# A helical minibinder against a glyoxalase-like protein

The starting design is a 66-residue minibinder that rests mainly on its first two helices. Its target is a glyoxalase-like domain-containing protein from Enterobacterales.

Target sequence: MSVTGIEKLEFGVDDLTHCARFMRDFGLAGDASGQRFTTLSGARVELNPIHSPDLPPAFEAGNTLRRMTWGVADRAALDALRPKLSRQPAFREIDGALECQDPNGMTLRVQVTQTSRGDAER

Starting design: MKNPADVALFILVIYPDLYYGGLPVSKVRERFRFYMSIFEPELSDEEVEEDFEELLAIVRELKASQ

Here is the predicted structure of the unmutated complex.
Amino acid sequence: MSVTGIEKLEFGVDDLTHCARFMRDFGLAGDASGQRFTTLSGARVELNPIHSPDLPPAFEAGNTLRRMTWGVADRAALDALRPKLSRQPAFREIDGALECQDPNGMTLRVQVTQTSRGDAER
Amino acid sequence: MKNPADVALFILVIYPDLYYGGLPVSKVRERFRFYMSIFEPELSDEEVEEDFEELLAIVRELKASQ
Repeated sequence: MSVTGIEKLEFGVDDLTHCARFMRDFGLAGDASGQRFTTLSGARVELNPIHSPDLPPAFEAGNTLRRMTWGVADRAALDALRPKLSRQPAFREIDGALECQDPNGMTLRVQVTQTSRGDAER
Repeated sequence: MKNPADVALFILVIYPDLYYGGLPVSKVRERFRFYMSIFEPELSDEEVEEDFEELLAIVRELKASQ
């Protein structure tokens, strides 16, 4: 049991109002900015400007997911995933997390869990 | 996937790939199989396919309701 869950989804969008409405209609709880949303499990969904320098490069057009972040229980669990993740393109270790690209070029990040809900919520 | 929270999040992962990014279903399926090989490695290939088809059905219903 190495992955505890999805911790964050980071989207690049050009129409914040439309995308924020979609997220609210989907059932997510949003903050006042309309850019950050939380699920019942404590995962975060973030809407960022489509050209934000904080996002990985887009590999497809439009309002799409730019990074998916997963949590694992501890460093040992993260290290156990390294051999599989290191076979993916663009593998790197950054800020204590492992990042790589999925088969279609989107960024996957795996880190020791930082979600506040803890083990009881899995 | 047994956890409803994971199902909801994976809907958000694949919906924009299909309808904003224009990825063919085959590419979306390939990505999902890659994720599940790490996310829930104990699932059989058949179980992963069943999960993907369920997600795809939900995503298609969501699109149709738009």

Binder helix 1 lies across target Ile6, Leu9, Phe22 and Phe26, while helix 2 covers target Trp70 and the loop around Asp102. Helix 3 touches the same two phenylalanines. All structures and binding effects here come from computation, not laboratory measurement.

Every replacement is in the binder, and each mutant is built on and compared with the current lead, the best design so far.

## Helix 1 and its neighbours

What does Pro16→Met do in helix 1?

Prediction: The mutant ranks higher and becomes the current lead. Proline touches only target Phe11, whereas methionine also reaches Phe22 and Met23. Its long, flexible side chain probably fills this hydrophobic patch more fully.

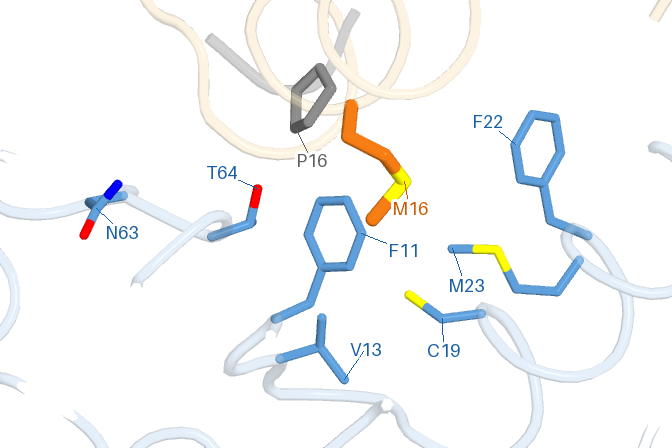
Pro16→Met, with the old side chain gray, the new one orange and target residues, including Phe11, Phe22 and Met23, blue. Only one of the repeated predictions is pictured each time, with dashes for its possible hydrogen bonds; the discussion ignores those that don't recur across predictions.

What happens with Ala5→Gln and Met16→Ala?

Prediction: The modelled interaction gets weaker. Gln5 adds a hydrogen bond to target Thr39, but Ala16 keeps only target Phe11, giving up Phe22 and Met23. That lost packing is a likely cause, though the replacements are not separated.

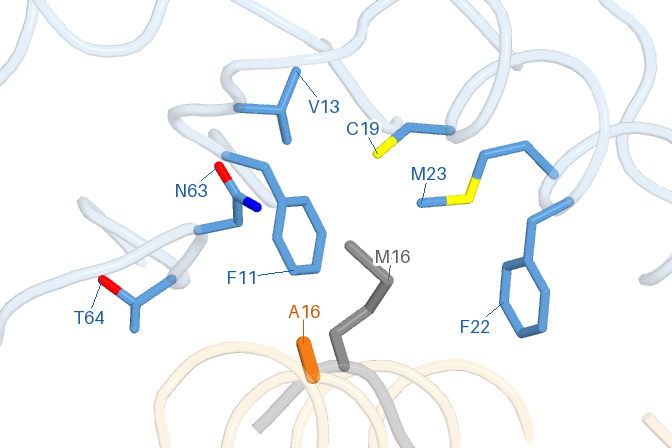
Met16→Ala beside target Phe11, Phe22 and Met23.

How does Tyr15→Arg fare in the same helix?

Prediction: It ranks worse. Both side chains lie against target Phe22, but an aromatic ring may suit that neighbour better than a charged group. Binder Leu62 also loses contact with target Phe26.

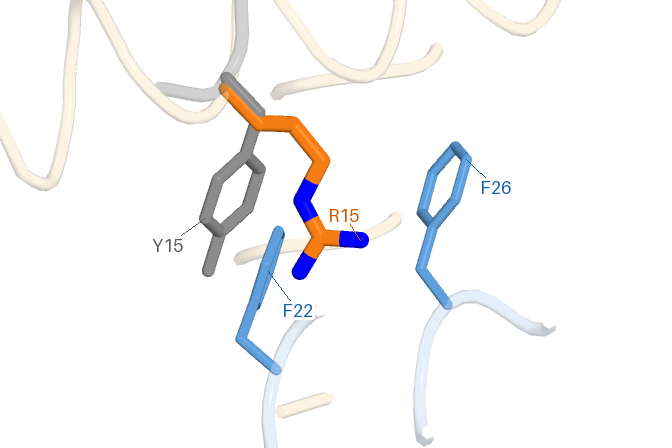
Tyr15→Arg near target Phe22 and Phe26.

What about Ala5→Asp with Phe34→Leu in helix 2?

Prediction: This pair is predicted to weaken binding. Asp5 forms hydrogen bonds to target Thr39 and Ser41, which alanine cannot. Leu34 retains target Asp102 but loses Gln88 and Pro103, suggesting that the broader ring covers this surface better.

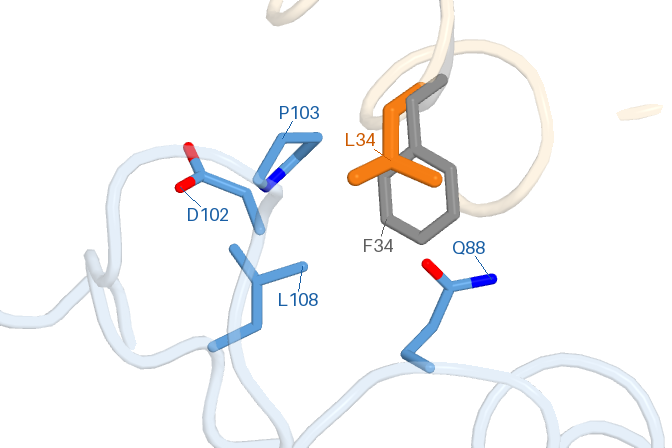
Phe34→Leu facing target Gln88, Asp102 and Pro103.

How do Asp6→Val and Leu9→Phe compare with the current lead?

Prediction: They rank lower. Val6 touches target Trp70 but gives up aspartate's packing on Gly5 and Ile6 and its hydrogen bond to the Ile6 backbone. Phe9 keeps leucine's partners and adds target Ala43. These mixed changes do not single out a cause.

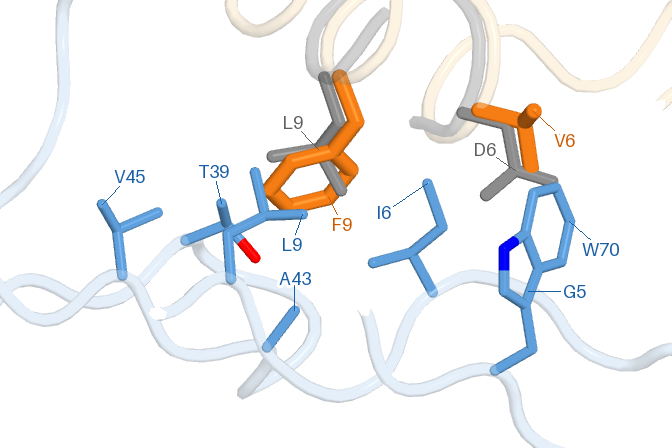
Asp6→Val and Leu9→Phe near target Ile6, Ala43 and Trp70.

What follows from Leu9→Ala and Phe34→Asp?

Prediction: The mutant is expected to be a weaker binder. Ala9 retains target Ile6 but loses target Leu9 and Thr39. Asp34 only grazes target Pro103, and its negative charge may sit poorly near Asp102. Either change could contribute.

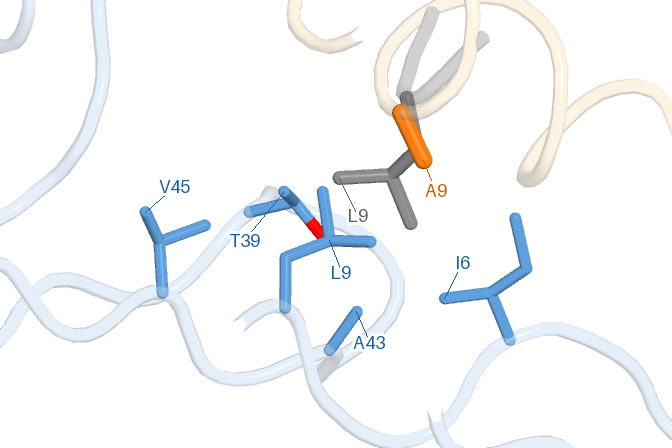
Leu9→Ala opposite target Ile6, Leu9 and Thr39.

What is the effect of Asp6→Leu and Ala8→Lys?

Prediction: Together they are predicted to strengthen binding, and both enter the current lead. Leu6 trades aspartate's hydrogen bond for hydrophobic packing between target Ile6 and Trp70. Where alanine hardly reaches target Phe26, Lys8 lies against it and hydrogen-bonds to its backbone. Their separate contributions are unknown.

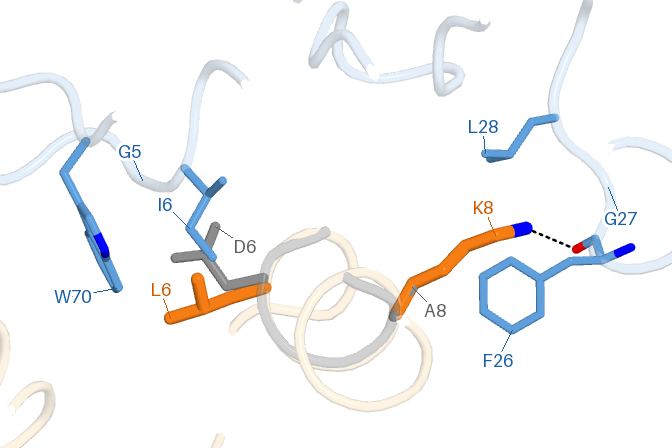
Asp6→Leu and Ala8→Lys with target Ile6, Phe26 and Trp70.

## The target's aromatic patch and nearby loops

Where do Leu12→Asn in helix 1 and Lys27→Trp in helix 2 leave the design?

Prediction: It ranks about the same, so neither is kept. Asn12 holds on to target Met23 and Phe26 but loses Phe22 and Val45. Trp27 exchanges a salt bridge with target Glu60 for packing on Asn104, which might offset the losses.

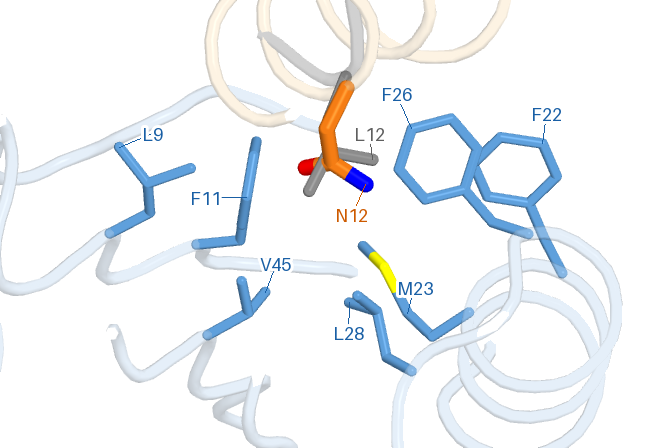
Leu12→Asn among target Phe22, Met23, Phe26 and Val45.

How does the design respond to Leu23→Phe and Glu30→Gln?

Prediction: The modelled interaction is essentially unchanged. Phe23, in the loop after helix 1, turns glancing contacts into packing on target Phe59 and Thr64. In helix 2, Gln30 loosens glutamate's contact with target Pro103. Neither is carried forward.

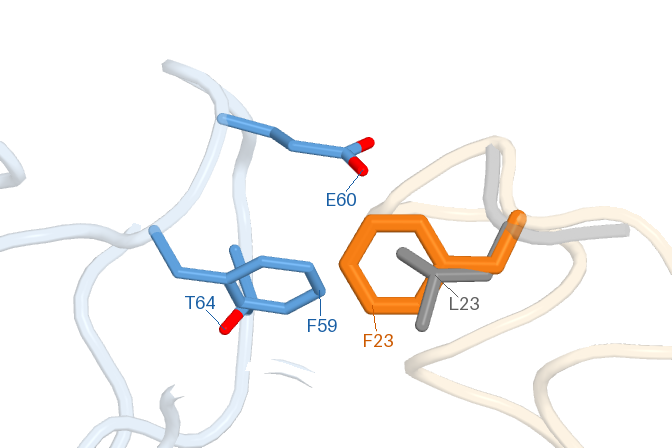
Leu23→Phe beside target Phe59, Glu60 and Thr64.

And Leu12→Gln with Lys27→Ser?

Prediction: This mutant ranks far worse. Gln12 puts a polar amide among hydrophobic residues and loses target Phe22. Ser27 drops the salt bridge to target Glu60 and scarcely reaches Asn104. The Asn12 and Trp27 mutant loses both contacts too, so those losses alone cannot explain the fall; serine may lack tryptophan's compensating packing.

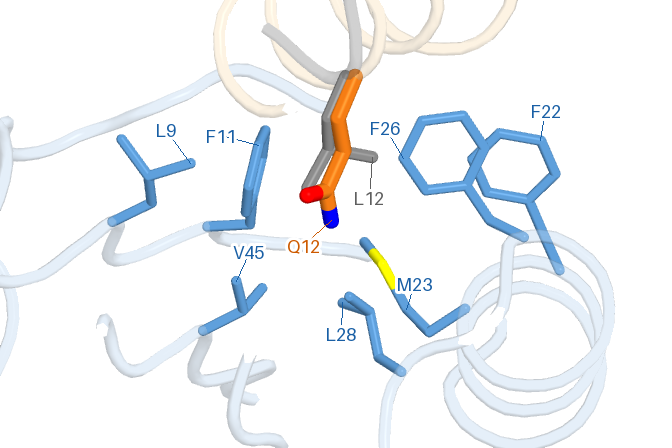
Leu12→Gln among target Phe22, Met23, Phe26 and Val45.

## Helix 2 and the target's strands

What comes of Leu9→Gly and Tyr35→Arg?

Prediction: The ranking holds level, and the current lead stays. Gly9 gives up leucine's packing on target Ile6 and Ala43. Arg35, in helix 2, keeps target Met68 and gains Met106, but loses Leu108 and the hydrogen bond to Asp102. The contacts do not explain why this is tolerated.

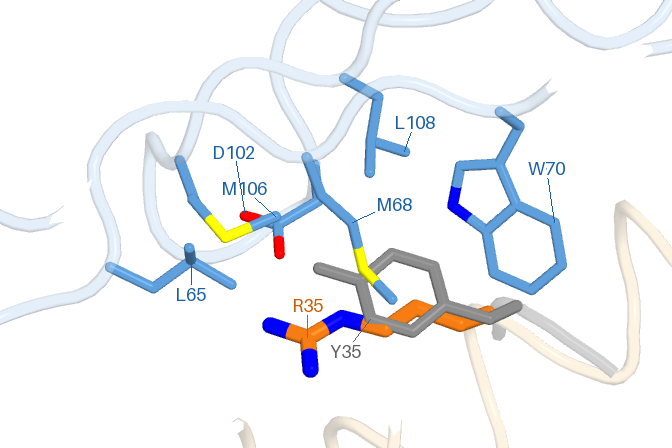
Tyr35→Arg near target Met68, Asp102, Met106 and Leu108.

How do Glu30→Arg and Tyr35→Leu perform?

Prediction: The modelled interaction gets stronger, making this the current lead. Arg30 stays on target Pro103 and adds a hydrogen bond to Asn104. Leu35 keeps the hydrophobic contacts with target Met68 and Leu108 while losing Asp102, as binder Arg31 loses its salt bridge to that aspartate. Those polar bonds appear dispensable here, but neither replacement can be credited alone.

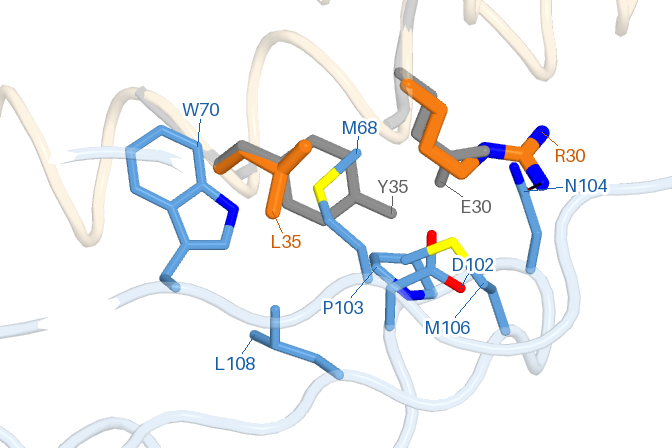
Glu30→Arg and Tyr35→Leu with target Met68, Pro103, Asn104 and Leu108.

What does Phe39→Glu do at the end of helix 2?

Prediction: It ranks lower. Phenylalanine sits among target Val3, Trp70, Leu81, Leu108 and Val110, while glutamate reaches only Val3 and Trp70. Lost packing and a charge in a hydrophobic pocket probably account for the decline.

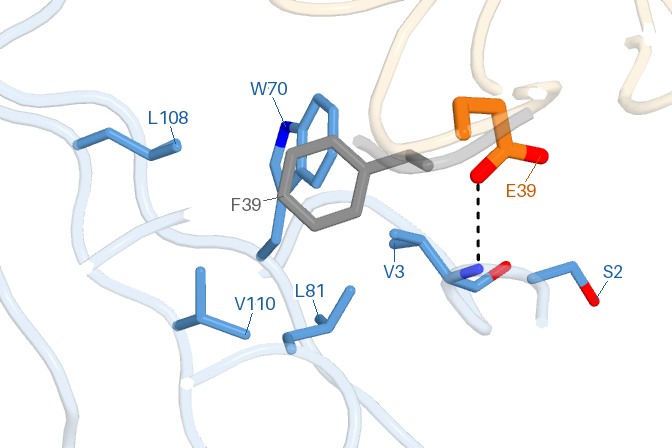
Phe39→Glu among target Val3, Trp70, Leu81, Leu108 and Val110.

## Helix 3 and the rim of the interface

What happens with Lys8→Phe and Arg30→Lys?

Prediction: Modelled binding stays about the same, and neither is adopted. Phe8 loses the hydrogen bond to the backbone of target Phe26 but extends its packing to Leu28 and Thr39. Lys30 keeps target Pro103 without bonding to Asn104. Extra packing may balance the lost hydrogen bonds.

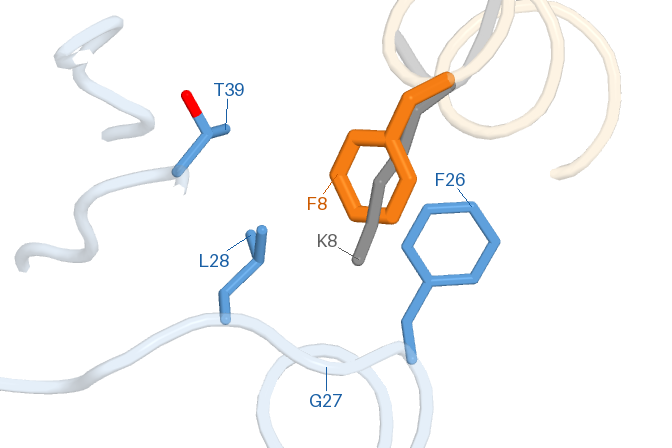
Lys8→Phe beside target Phe26, Leu28 and Thr39.

How does Glu50→Arg in helix 3 affect the ranking?

Prediction: It makes no clear difference and is not kept. Neither side chain has a lasting contact with the target, which probably explains the indifference to charge reversal.

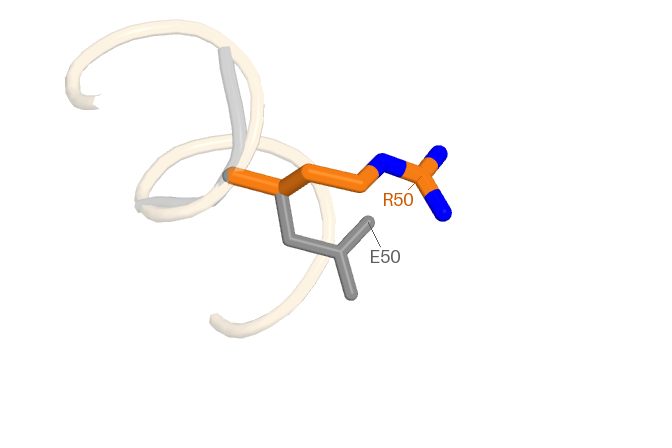
Glu50→Arg, with no target residue close enough to draw.

What about Leu62→Ile, further along helix 3?

Prediction: The mutant ranks alongside the current lead without displacing it. Leucine rests on target Phe26, whereas isoleucine only brushes it, suggesting that this contact contributes little.

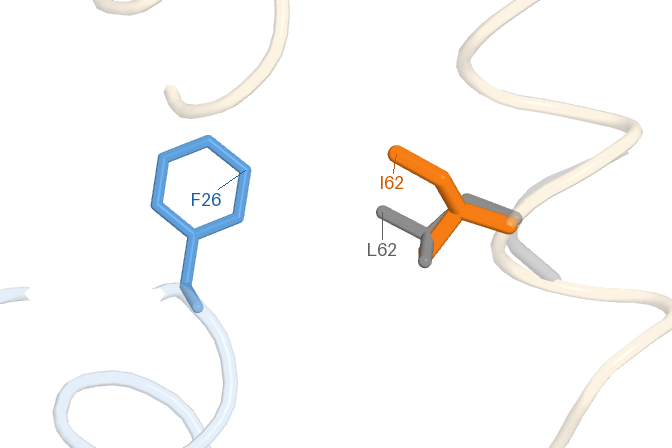
Leu62→Ile next to target Phe26.

How do Ala5→Ser and Leu6→Met fare in helix 1?

Prediction: The ranking again holds steady, and neither is retained. Ser5, like alanine, hardly touches target Ser41. Met6 preserves packing on target Ile6 and Trp70 and adds Gly5, so either long hydrophobic side chain seems to fit.

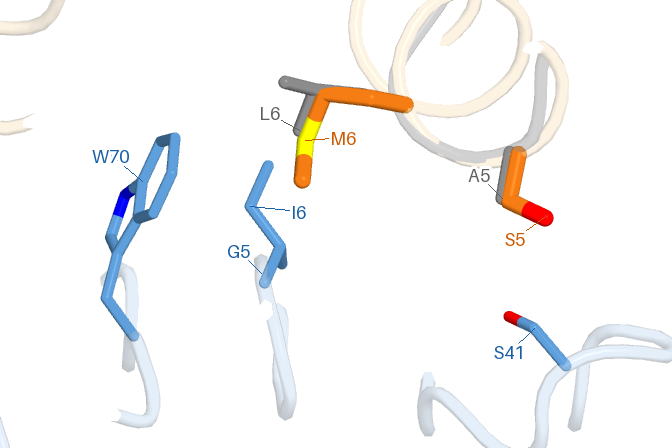
Ala5→Ser and Leu6→Met near target Gly5, Ile6, Ser41 and Trp70.

## The whole interface

The best design carries Asp6→Leu, Ala8→Lys, Pro16→Met, Glu30→Arg and Tyr35→Leu. It ranks far higher than the start, and its interface is predicted with confidence.

Final design: MKNPALVKLFILVIYMDLYYGGLPVSKVRRRFRFLMSIFEPELSDEEVEEDFEELLAIVRELKASQ

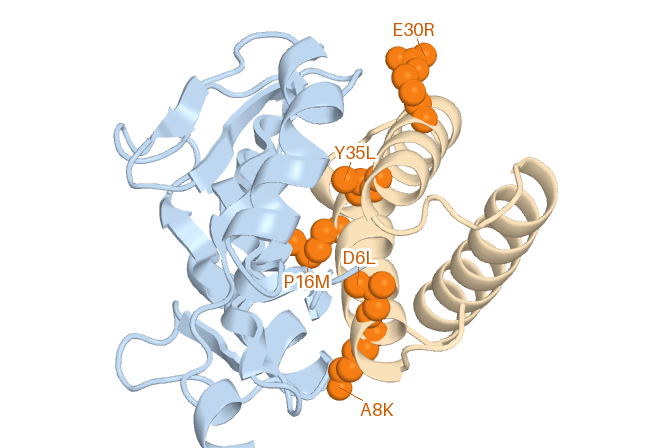
The final complex, with the target pale blue, the binder pale orange and side chains that differ from the start as orange spheres.

The predictions favor hydrophobic coverage of two target regions. Around target Phe11, Phe22 and Met23, they favor methionine at binder position 16 and an aromatic ring at 15. In the pocket around target Trp70 and Leu108, they favor phenylalanine at binder position 39. Single replacements support these choices.

Paired replacements give less certain support for leucine or methionine at binder position 6, leucine at 35 and phenylalanine at 34. At the rim, lysine at 8 and arginine at 30 supply hydrogen bonds, although phenylalanine and lysine together do about as well. Binder positions 50 and 62 tolerate the changes tried, and the evidence at 9 is mixed.

The predictions argue against a short side chain at binder position 16, arginine at 15, glutamate at 39, shrinking Phe34, and combining Gln12 with Ser27.